# Antibody variants against the helical surface of Tlp

The binder covers a helical surface of the small, acid-soluble spore protein Tlp from Paenibacillaceae. Acidic and polar side chains make up much of this surface, with a few aliphatic and basic ones among them. The binder is an antibody Fv, and its variants are ranked step by step against the template, the best design up to that point. All structures and binding effects described here are predicted by computation, not measured.

Target sequence: MAKPDDRSDNVAKLKQMIANTQQNISQTKDYLKAHEDEISNKERSDLQNKNARRENSIDSFSSEIEDELQ

Starting design: VH: QVQLVQSGAEVKKPGASVKVSCKASGYTLNSYPIHWVRQAPGQGLEWMGRINPNDGRTKYAPRLQDRVTMTRDTSTSTVYMELSSLRSEDTAVYYCARNRYNYGFDYWGQGTTVTVSS VL: DVVMTQSPLSLPVTLGQPASISCKSSQSIDPLDLLTSLHWFQQRPGQSPRRLIYKISNRASGVPDRFSGSGSGTDFTLKISRVEAEDVGVYYCMQKWRTRATFGQGTRLEIK

Computed backbone of the complex, before any changes:
């Protein structure tokens, strides 16, 4: 059965992607805090940069939601 | 250390355009949206819009959307705000600010004074 | 469109006394909504704004603990427990909703 093209379904998917991304951000922050004494400067920088990209992805998903609702 | 450095002051006539630059250093430009905020003399802060430098996507305040354009050049770590069809009420200090997710604007440029007079 | 209303717009305060600034949003701010947030900025005379409080009640790095933020729904407050001379300036609340932001009118704090 063919799935209808529904823009409200796209907004719900984007909101779920935002929630999933926030969870990954939080898990990485918890990991960095729990392992502060064990993590190399390079690993810390790499994980912090990954979280920065995740945070910026939430801005992009927000922009896509605004586009879908126009 | 994170720093946003803006281009110098500008004096323009009504009907002209102005293009203000904001150069980022101490972090990767692509990782954070940049917002533009202006402040007319003796007035409050007015949000103009934002650009996400990673994909170049923009959102503008409805009052300005027909006259403002924001662009980026990732090779020089710089974003630009251009305001066209200038009027005297566009006289203001123009700020760029880095947005970190839902933590607000954590770093601000020094401001660029734009004066529009006949 | 969200409207942010600050009061008072002018706030003369005696050194060492507390100060309180109100910010009201035309739309309720749900703290569980990942796409909506409320922040406070300080602008000292002749300077760029700086972040003071983020996400209602969190002090930004380097902000003294005499500053605190609180509130929920549509009503938010910035408090300074003991005003110092360096606190002179204009204070703005701002709501960020998705990619957009709206500032309050500003509150000018002065030492009387």
């Amino acid at each position: 059965m063919a799935k209808p093209d529904d823009r409200s379904d796209n907004v719900a998917k984007l909101k779920q992607m935002i929630a999933n991304t926030q969870q990954n951000i939080s898990q990485t922050k918890d990991y960095l805090k729990a392992h502060e004494d064990e993590i190399s400067n390079k690993e810390r920088s790499d994980l912090q940069n990954k979280n920065a990209r995740r945070e910026n992805s939430i801005d992009s998903f927000s922009s896509e939601i605004e586009d879908e609702l126009q | 250390q994170v720093q946003l450095v803006q281009s110098g002051a500008e004096v323009k006539k009504p009907g002209a355009s102005v293009k203000v630059s904001c150069k980022a250093s101490g972090y990767t430009l692509n990782s954070y949206p940049i917002h533009w905020v202006r402040q007319a003399p003796g007035q409050g802060l007015e949000w103009m819009g934002r650009i996400n430098p990673n994909d170049g996507r923009t959102k503008y305040a409805p009052r300005l959307q027909d006259r403002v354009t924001m662009t980026r050049d990732t090779s020089t770590s710089t974003v630009y705000m251009e305001l066209s069809s200038l009027r005297s009420e566009d006289t203001a200090v123009y700020y760029c600010a880095r947005n970190r997710y839902n933590y607000g604007f954590d770093y601000w440029g020094q401001g660029t004074t734009v004066t529009v007079s006949s | 469109d969200v409207v942010m209303t600050q009061s008072p717009l002018s706030l003369p305060v005696t050194l060492g006394q507390p100060a309180s600034i109100s910010c009201k949003s035309s739309q309720s701010i749900d703290p569980l909504d990942l796409l909506t947030s409320l922040h406070w900025f300080q602008q000292r005379p002749g300077q760029s704004p700086r972040r003071l409080i983020y996400k209602i009640s969190n002090r930004a790095s380097g902000v003294p603990d005499r500053f605190s933020g609180s509130g929920s729904g549509t009503d938010f407050t910035l408090k300074i427990s003991r005003v110092e001379a360096e606190d002179v300036g204009v204070y703005y609340c701002m709501q960020k909703w998705r990619t957009r932001a709206t500032f309050g009118q500003g509150t000018r704090l002065e030492i009387k």

Binder residues carry H: for the heavy chain or L: for the light chain, and target residues have no prefix. Numbering is sequential along each chain and follows no antibody scheme.

## L:T99H

In CDR-L3, L:T99 rests against S62, S63 and E66, hydrogen-bonding to E66 through both backbone and side chain. Histidine is predicted to bind about equally well, so the template stays. It keeps a bond to E66 and reaches the backbone of D59 and S63, which may offset small packing losses elsewhere.

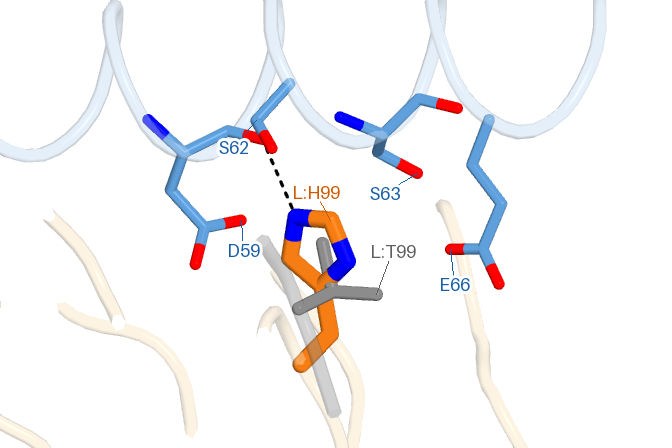
L:T99H, with the old side chain in gray, the new one in orange and target residues D59, S62, S63 and E66 in blue. Throughout, dashed lines are the polar contacts of just the one model drawn; the description keeps to bonds found in a majority of the models.

## H:R50Q + L:R98K

H:R50 in CDR-H2 forms a salt bridge with D59, while L:R98 in CDR-L3 lies against I65 and E66, near the like-charged K15. The pair is predicted to impair binding. Neither new side chain can be placed reliably. Losing the salt bridge is a plausible cause, but the swaps cannot be separated.

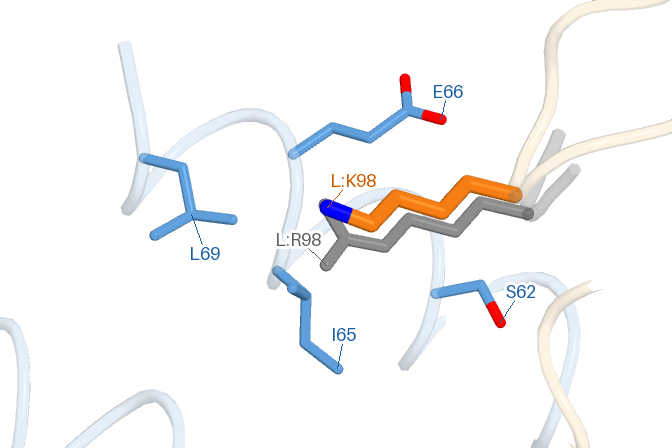
L:R98K beside S62, I65, E66 and L69.

## H:Y101F

H:Y101 in CDR-H3 contacts Q22, E55 and I58 and hydrogen-bonds to Q22. Removing its hydroxyl leaves predicted binding essentially unchanged, and tyrosine stays. Phenylalanine loses Q22 but still meets E55 and I58, suggesting that the ring suffices in this template.

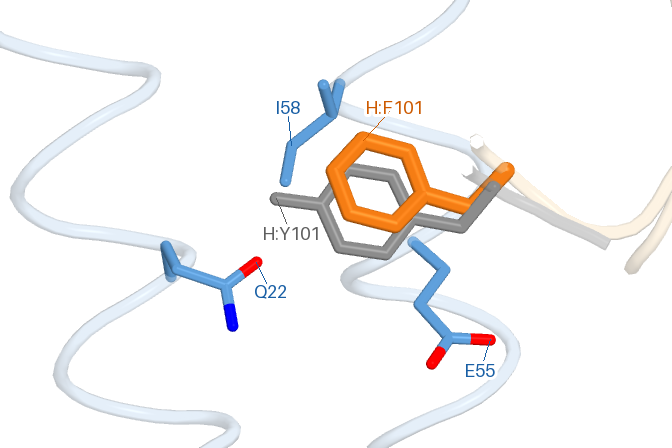
H:Y101F beside Q22, E55 and I58.

## H:R57H + H:K59N

In CDR-H2, H:R57 pairs with E64, and H:K59 touches S63 and forms salt bridges with E66 and D67. The double swap is computed to be roughly neutral and is not kept. Histidine hydrogen-bonds to S63 and D67, and asparagine to S63 and E66, perhaps compensating for the lost charge pairs.

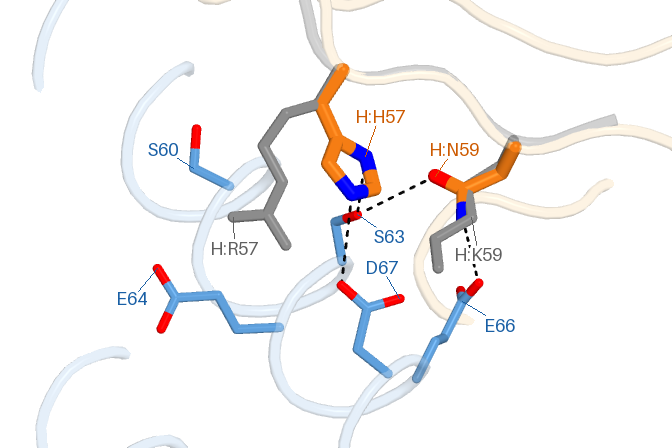
H:R57H + H:K59N beside S60, S63, E64, E66 and D67.

## H:N30T

H:N30 in CDR-H1 makes a backbone hydrogen bond to N56. With threonine the design is predicted to bind far better, and it becomes the template. The same bond persists, so the contacts do not explain the gain. The branched side chain may favor a suitable loop shape.

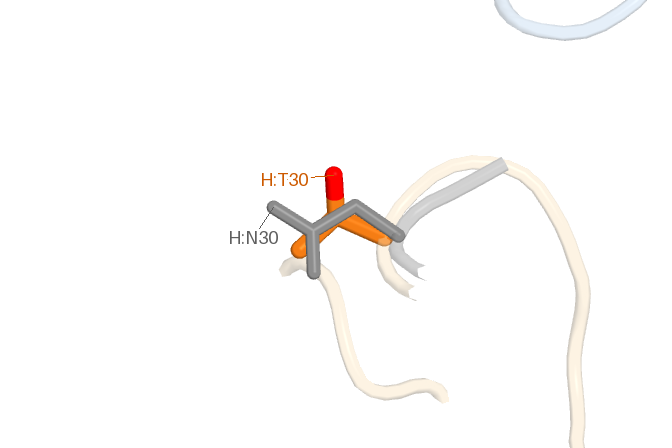
H:N30T, with no target residue near enough to be drawn.

## H:P33N

H:P33, also in CDR-H1, sits against D59. Asparagine here is computed to be strongly unfavorable. It hydrogen-bonds to D59, but that aspartate loses its salt bridge to H:R50 and its bond to H:N52, and H:D55 releases S60. Proline probably supports this polar network without competing for it.

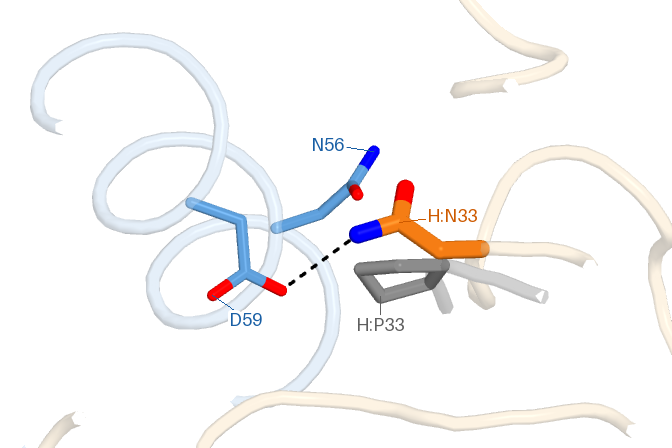
H:P33N beside N56 and D59.

## H:R100N + L:R100Q

H:R100 in CDR-H3 forms a salt bridge with E55, whereas L:R100 in CDR-L3 only grazes E66. Replacing both with amides is predicted to impair binding severely. The model gives no dependable arrangement for them. Removing positive charge opposite an acidic surface likely matters, though each swap's share is unknown.

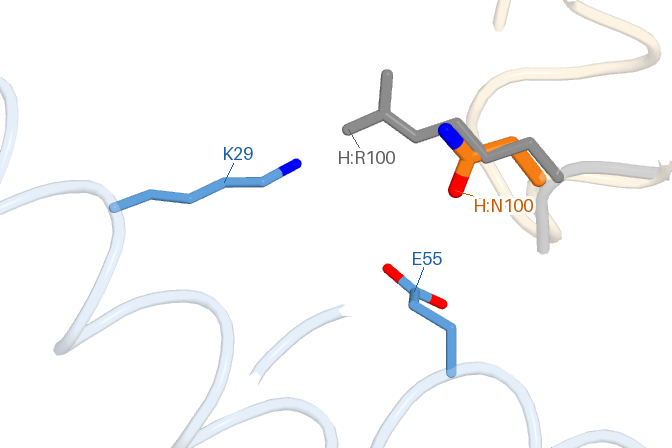
H:R100N beside K29 and E55.

## H:R57H

In the current template, H:R57 pairs with D67. Histidine, now introduced alone, is predicted to improve binding and joins H:N30T in the template. It makes no persistent target contact, leaving the gain unexplained. H:K59N may have masked a benefit in the earlier pair, but that template also differed.

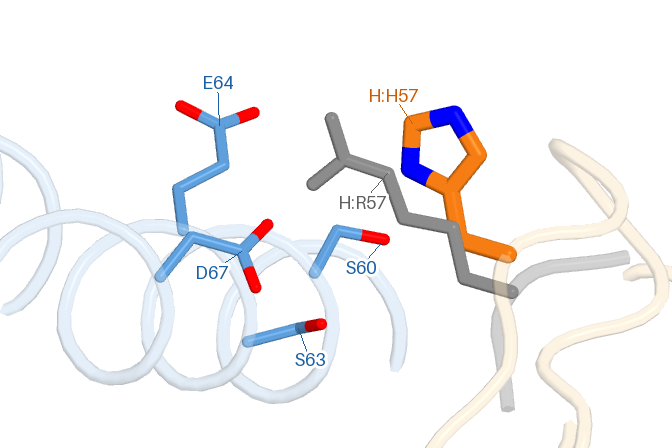
H:R57H beside S60, S63, E64 and D67.

## H:R100K + H:Y103G

Within CDR-H3, H:R100 pairs with E55 and H:Y103 hydrogen-bonds to K29. This variant is predicted to bind worse. Lysine preserves the salt bridge, while glycine loses K29 and may loosen the loop. That points toward the missing tyrosine, although this step isolates neither swap.

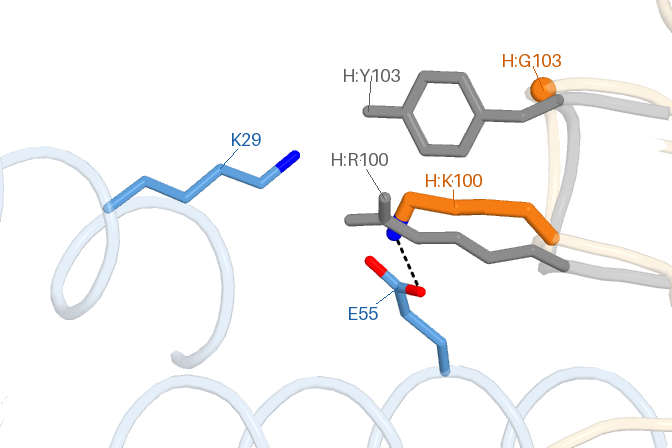
H:R100K + H:Y103G beside K29 and E55.

## H:Y32L

H:Y32 in CDR-H1 leans on A52. The swap to leucine is computed to be unfavorable. Leucine still meets A52, but the bonds from H:T30 to N56 and H:D55 to S60 disappear as other contacts form. The aromatic ring may help position the neighboring loops.

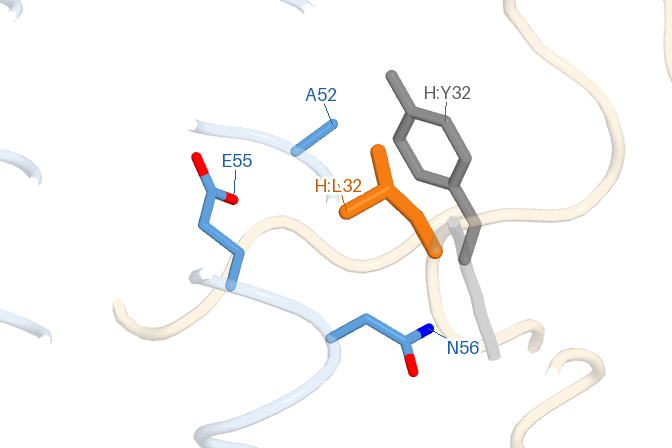
H:Y32L beside A52, E55 and N56.

## H:D55T

H:D55 in CDR-H2 hydrogen-bonds to S60. With threonine, the design is predicted to bind far worse. The new residue hardly reaches S60, while L:R100 gains a salt bridge with E66. Aspartate may both accept the serine's hydrogen bond more readily and stabilize the turn of the loop.

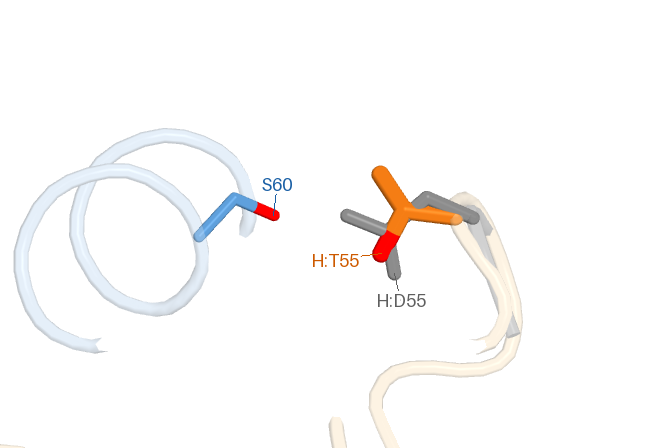
H:D55T beside S60.

## H:K59Y

H:K59 runs along S63 and E66, bonds to the S63 backbone and pairs with D67. Tyrosine is predicted to impair binding greatly, and its placement is uncertain. Because asparagine is tolerated here alongside H:R57H, the bulk of the ring may matter as well as the lost charge.

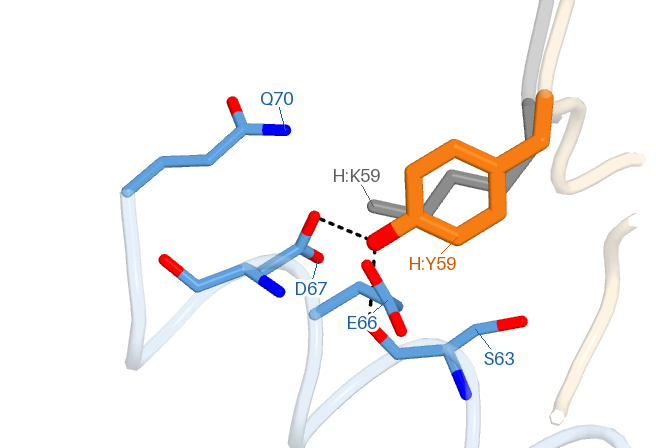
H:K59Y beside S63, E66, D67 and Q70.

## H:Y101F on the current template

H:Y101 still bonds to Q22 and lies against E55 and I58. This time phenylalanine is computed to be unfavorable. It again keeps the ring contacts and loses Q22, so the value of the hydroxyl appears to depend on the surrounding design.

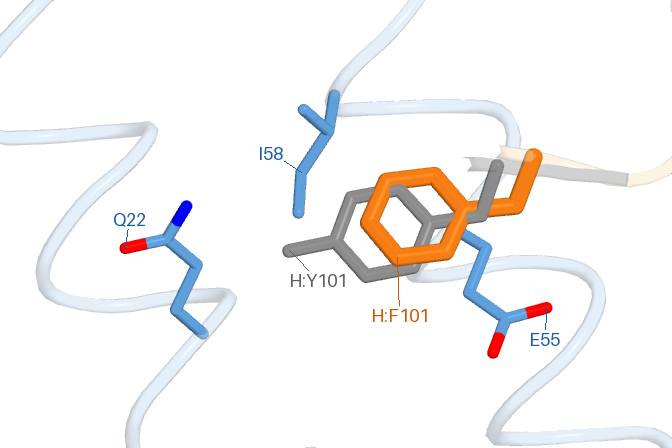
H:Y101F with target residues Q22, E55 and I58.

## H:R100Y

This step replaces only H:R100, the salt-bridge partner of E55. The tyrosine variant is predicted to bind much worse. No reliable geometry emerges, but a neutral ring cannot supply the charge pair. A need for positive charge would also fit the milder loss in the variant carrying lysine.

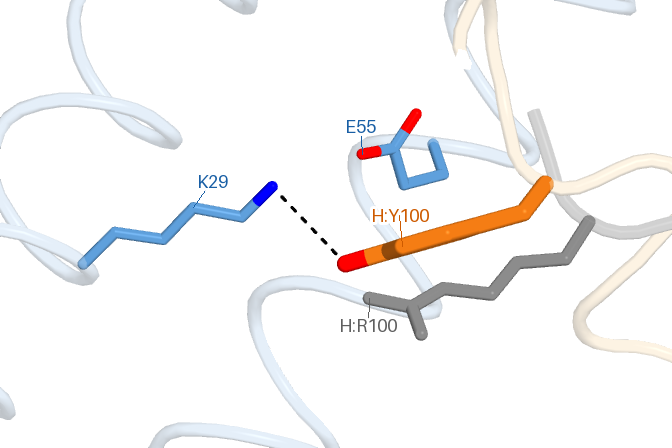
H:R100Y beside K29 and E55.

## H:S31G

H:S31 in CDR-H1 makes only glancing contact with A52, R53 and N56. Glycine is predicted to impair binding. It still brushes A52 and N56 but no longer R53. So small a contact change explains little, and added backbone flexibility may be the cost.

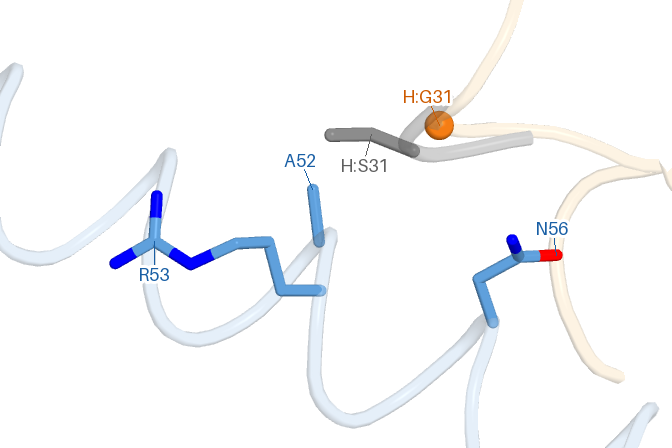
H:S31G beside A52, R53 and N56.

## L:T99K

L:T99 remains nestled against S62, S63 and E66, with its hydrogen bonds to E66 intact. Lysine is computed to be highly unfavorable and cannot be positioned with confidence. Since histidine is tolerated earlier, this site seems to accept compact hydrogen-bonding groups but not a long charged chain, despite the nearby acids.

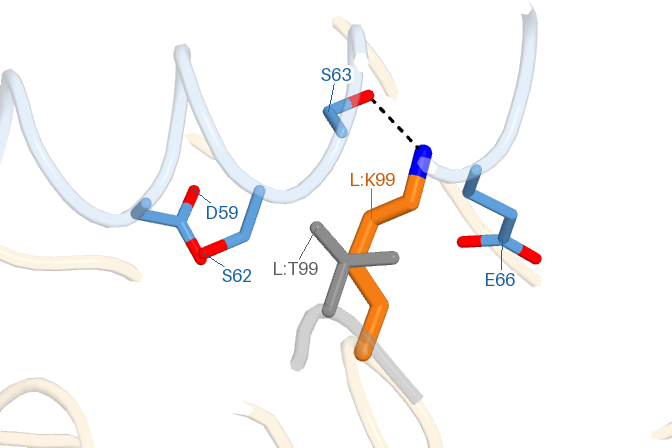
L:T99K beside D59, S62, S63 and E66.

## H:S31F + L:R98L

H:S31 skims A52, R53 and N56, while L:R98 contacts S62 and E66 close to the positive K15. Together the swaps are predicted to improve binding, and both enter the template. Phenylalanine covers N49 and A52 and makes a backbone bond to N56. Leucine fits against S62, I65 and E66.

Nearby packing grows, although hydrogen bonds from H:D55 to S60, H:Y101 to Q22 and H:N52 to the N56 backbone are lost. Added nonpolar contact and relief of repulsion from K15 may both contribute, but neither swap can be credited alone.

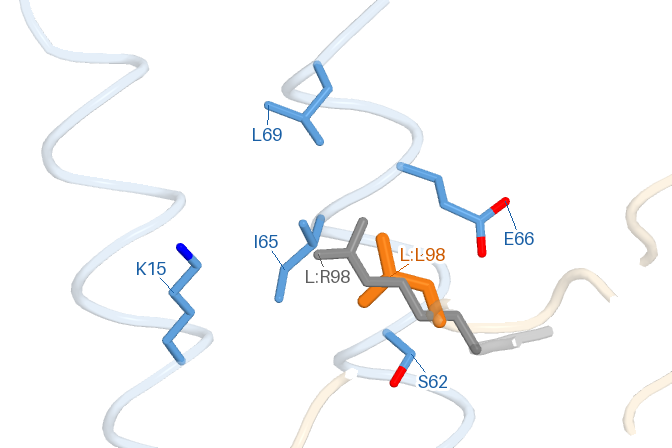
L:R98L beside K15, S62, I65, E66 and L69.

## H:N30T + H:S31F + H:R57H + L:R98L

The best design of the series carries these four swaps. It is predicted to bind far better than the start, and its interface is modelled with confidence.

Final design: VH: QVQLVQSGAEVKKPGASVKVSCKASGYTLTFYPIHWVRQAPGQGLEWMGRINPNDGHTKYAPRLQDRVTMTRDTSTSTVYMELSSLRSEDTAVYYCARNRYNYGFDYWGQGTTVTVSS VL: DVVMTQSPLSLPVTLGQPASISCKSSQSIDPLDLLTSLHWFQQRPGQSPRRLIYKISNRASGVPDRFSGSGSGTDFTLKISRVEAEDVGVYYCMQKWLTRATFGQGTRLEIK

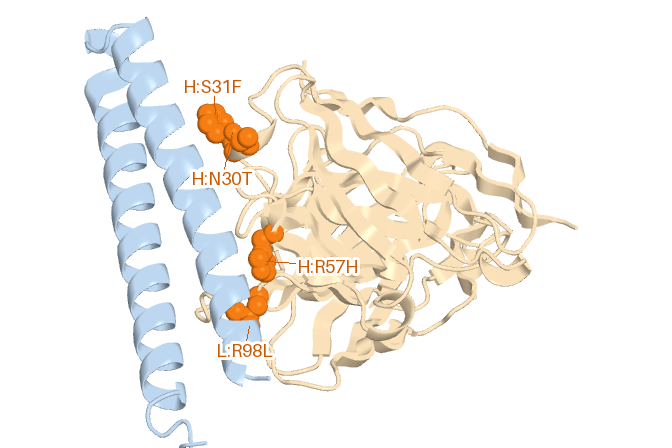
The whole final complex, with the target in pale blue, the binder in pale orange and side chains that differ from the start as orange spheres.

The predictions favor positive side chains aimed at the target's acids: H:R100 at E55, H:R50 at D59, H:K59 at D67 and L:R100 at E66. The case for charge is clearest at H:100. It does not extend everywhere, since histidine outranks arginine at H:57, and the best design has leucine at L:98, near K15 and I65.

Around these charge pairs, the favored design sets aromatic rings against the helices, with H:F31 and H:Y32 at A52, H:Y101 at Q22, E55 and I58, and H:Y103 at K29. Compact residues suit the polar stretch from N56 to E66, namely threonine at H:30 and L:99, proline at H:33 and aspartate at H:55. The predictions argue against glycine at H:31, leucine at H:32, a competing hydrogen-bond partner at H:33, threonine at H:55, tyrosine at H:59 or H:100, and lysine at L:99.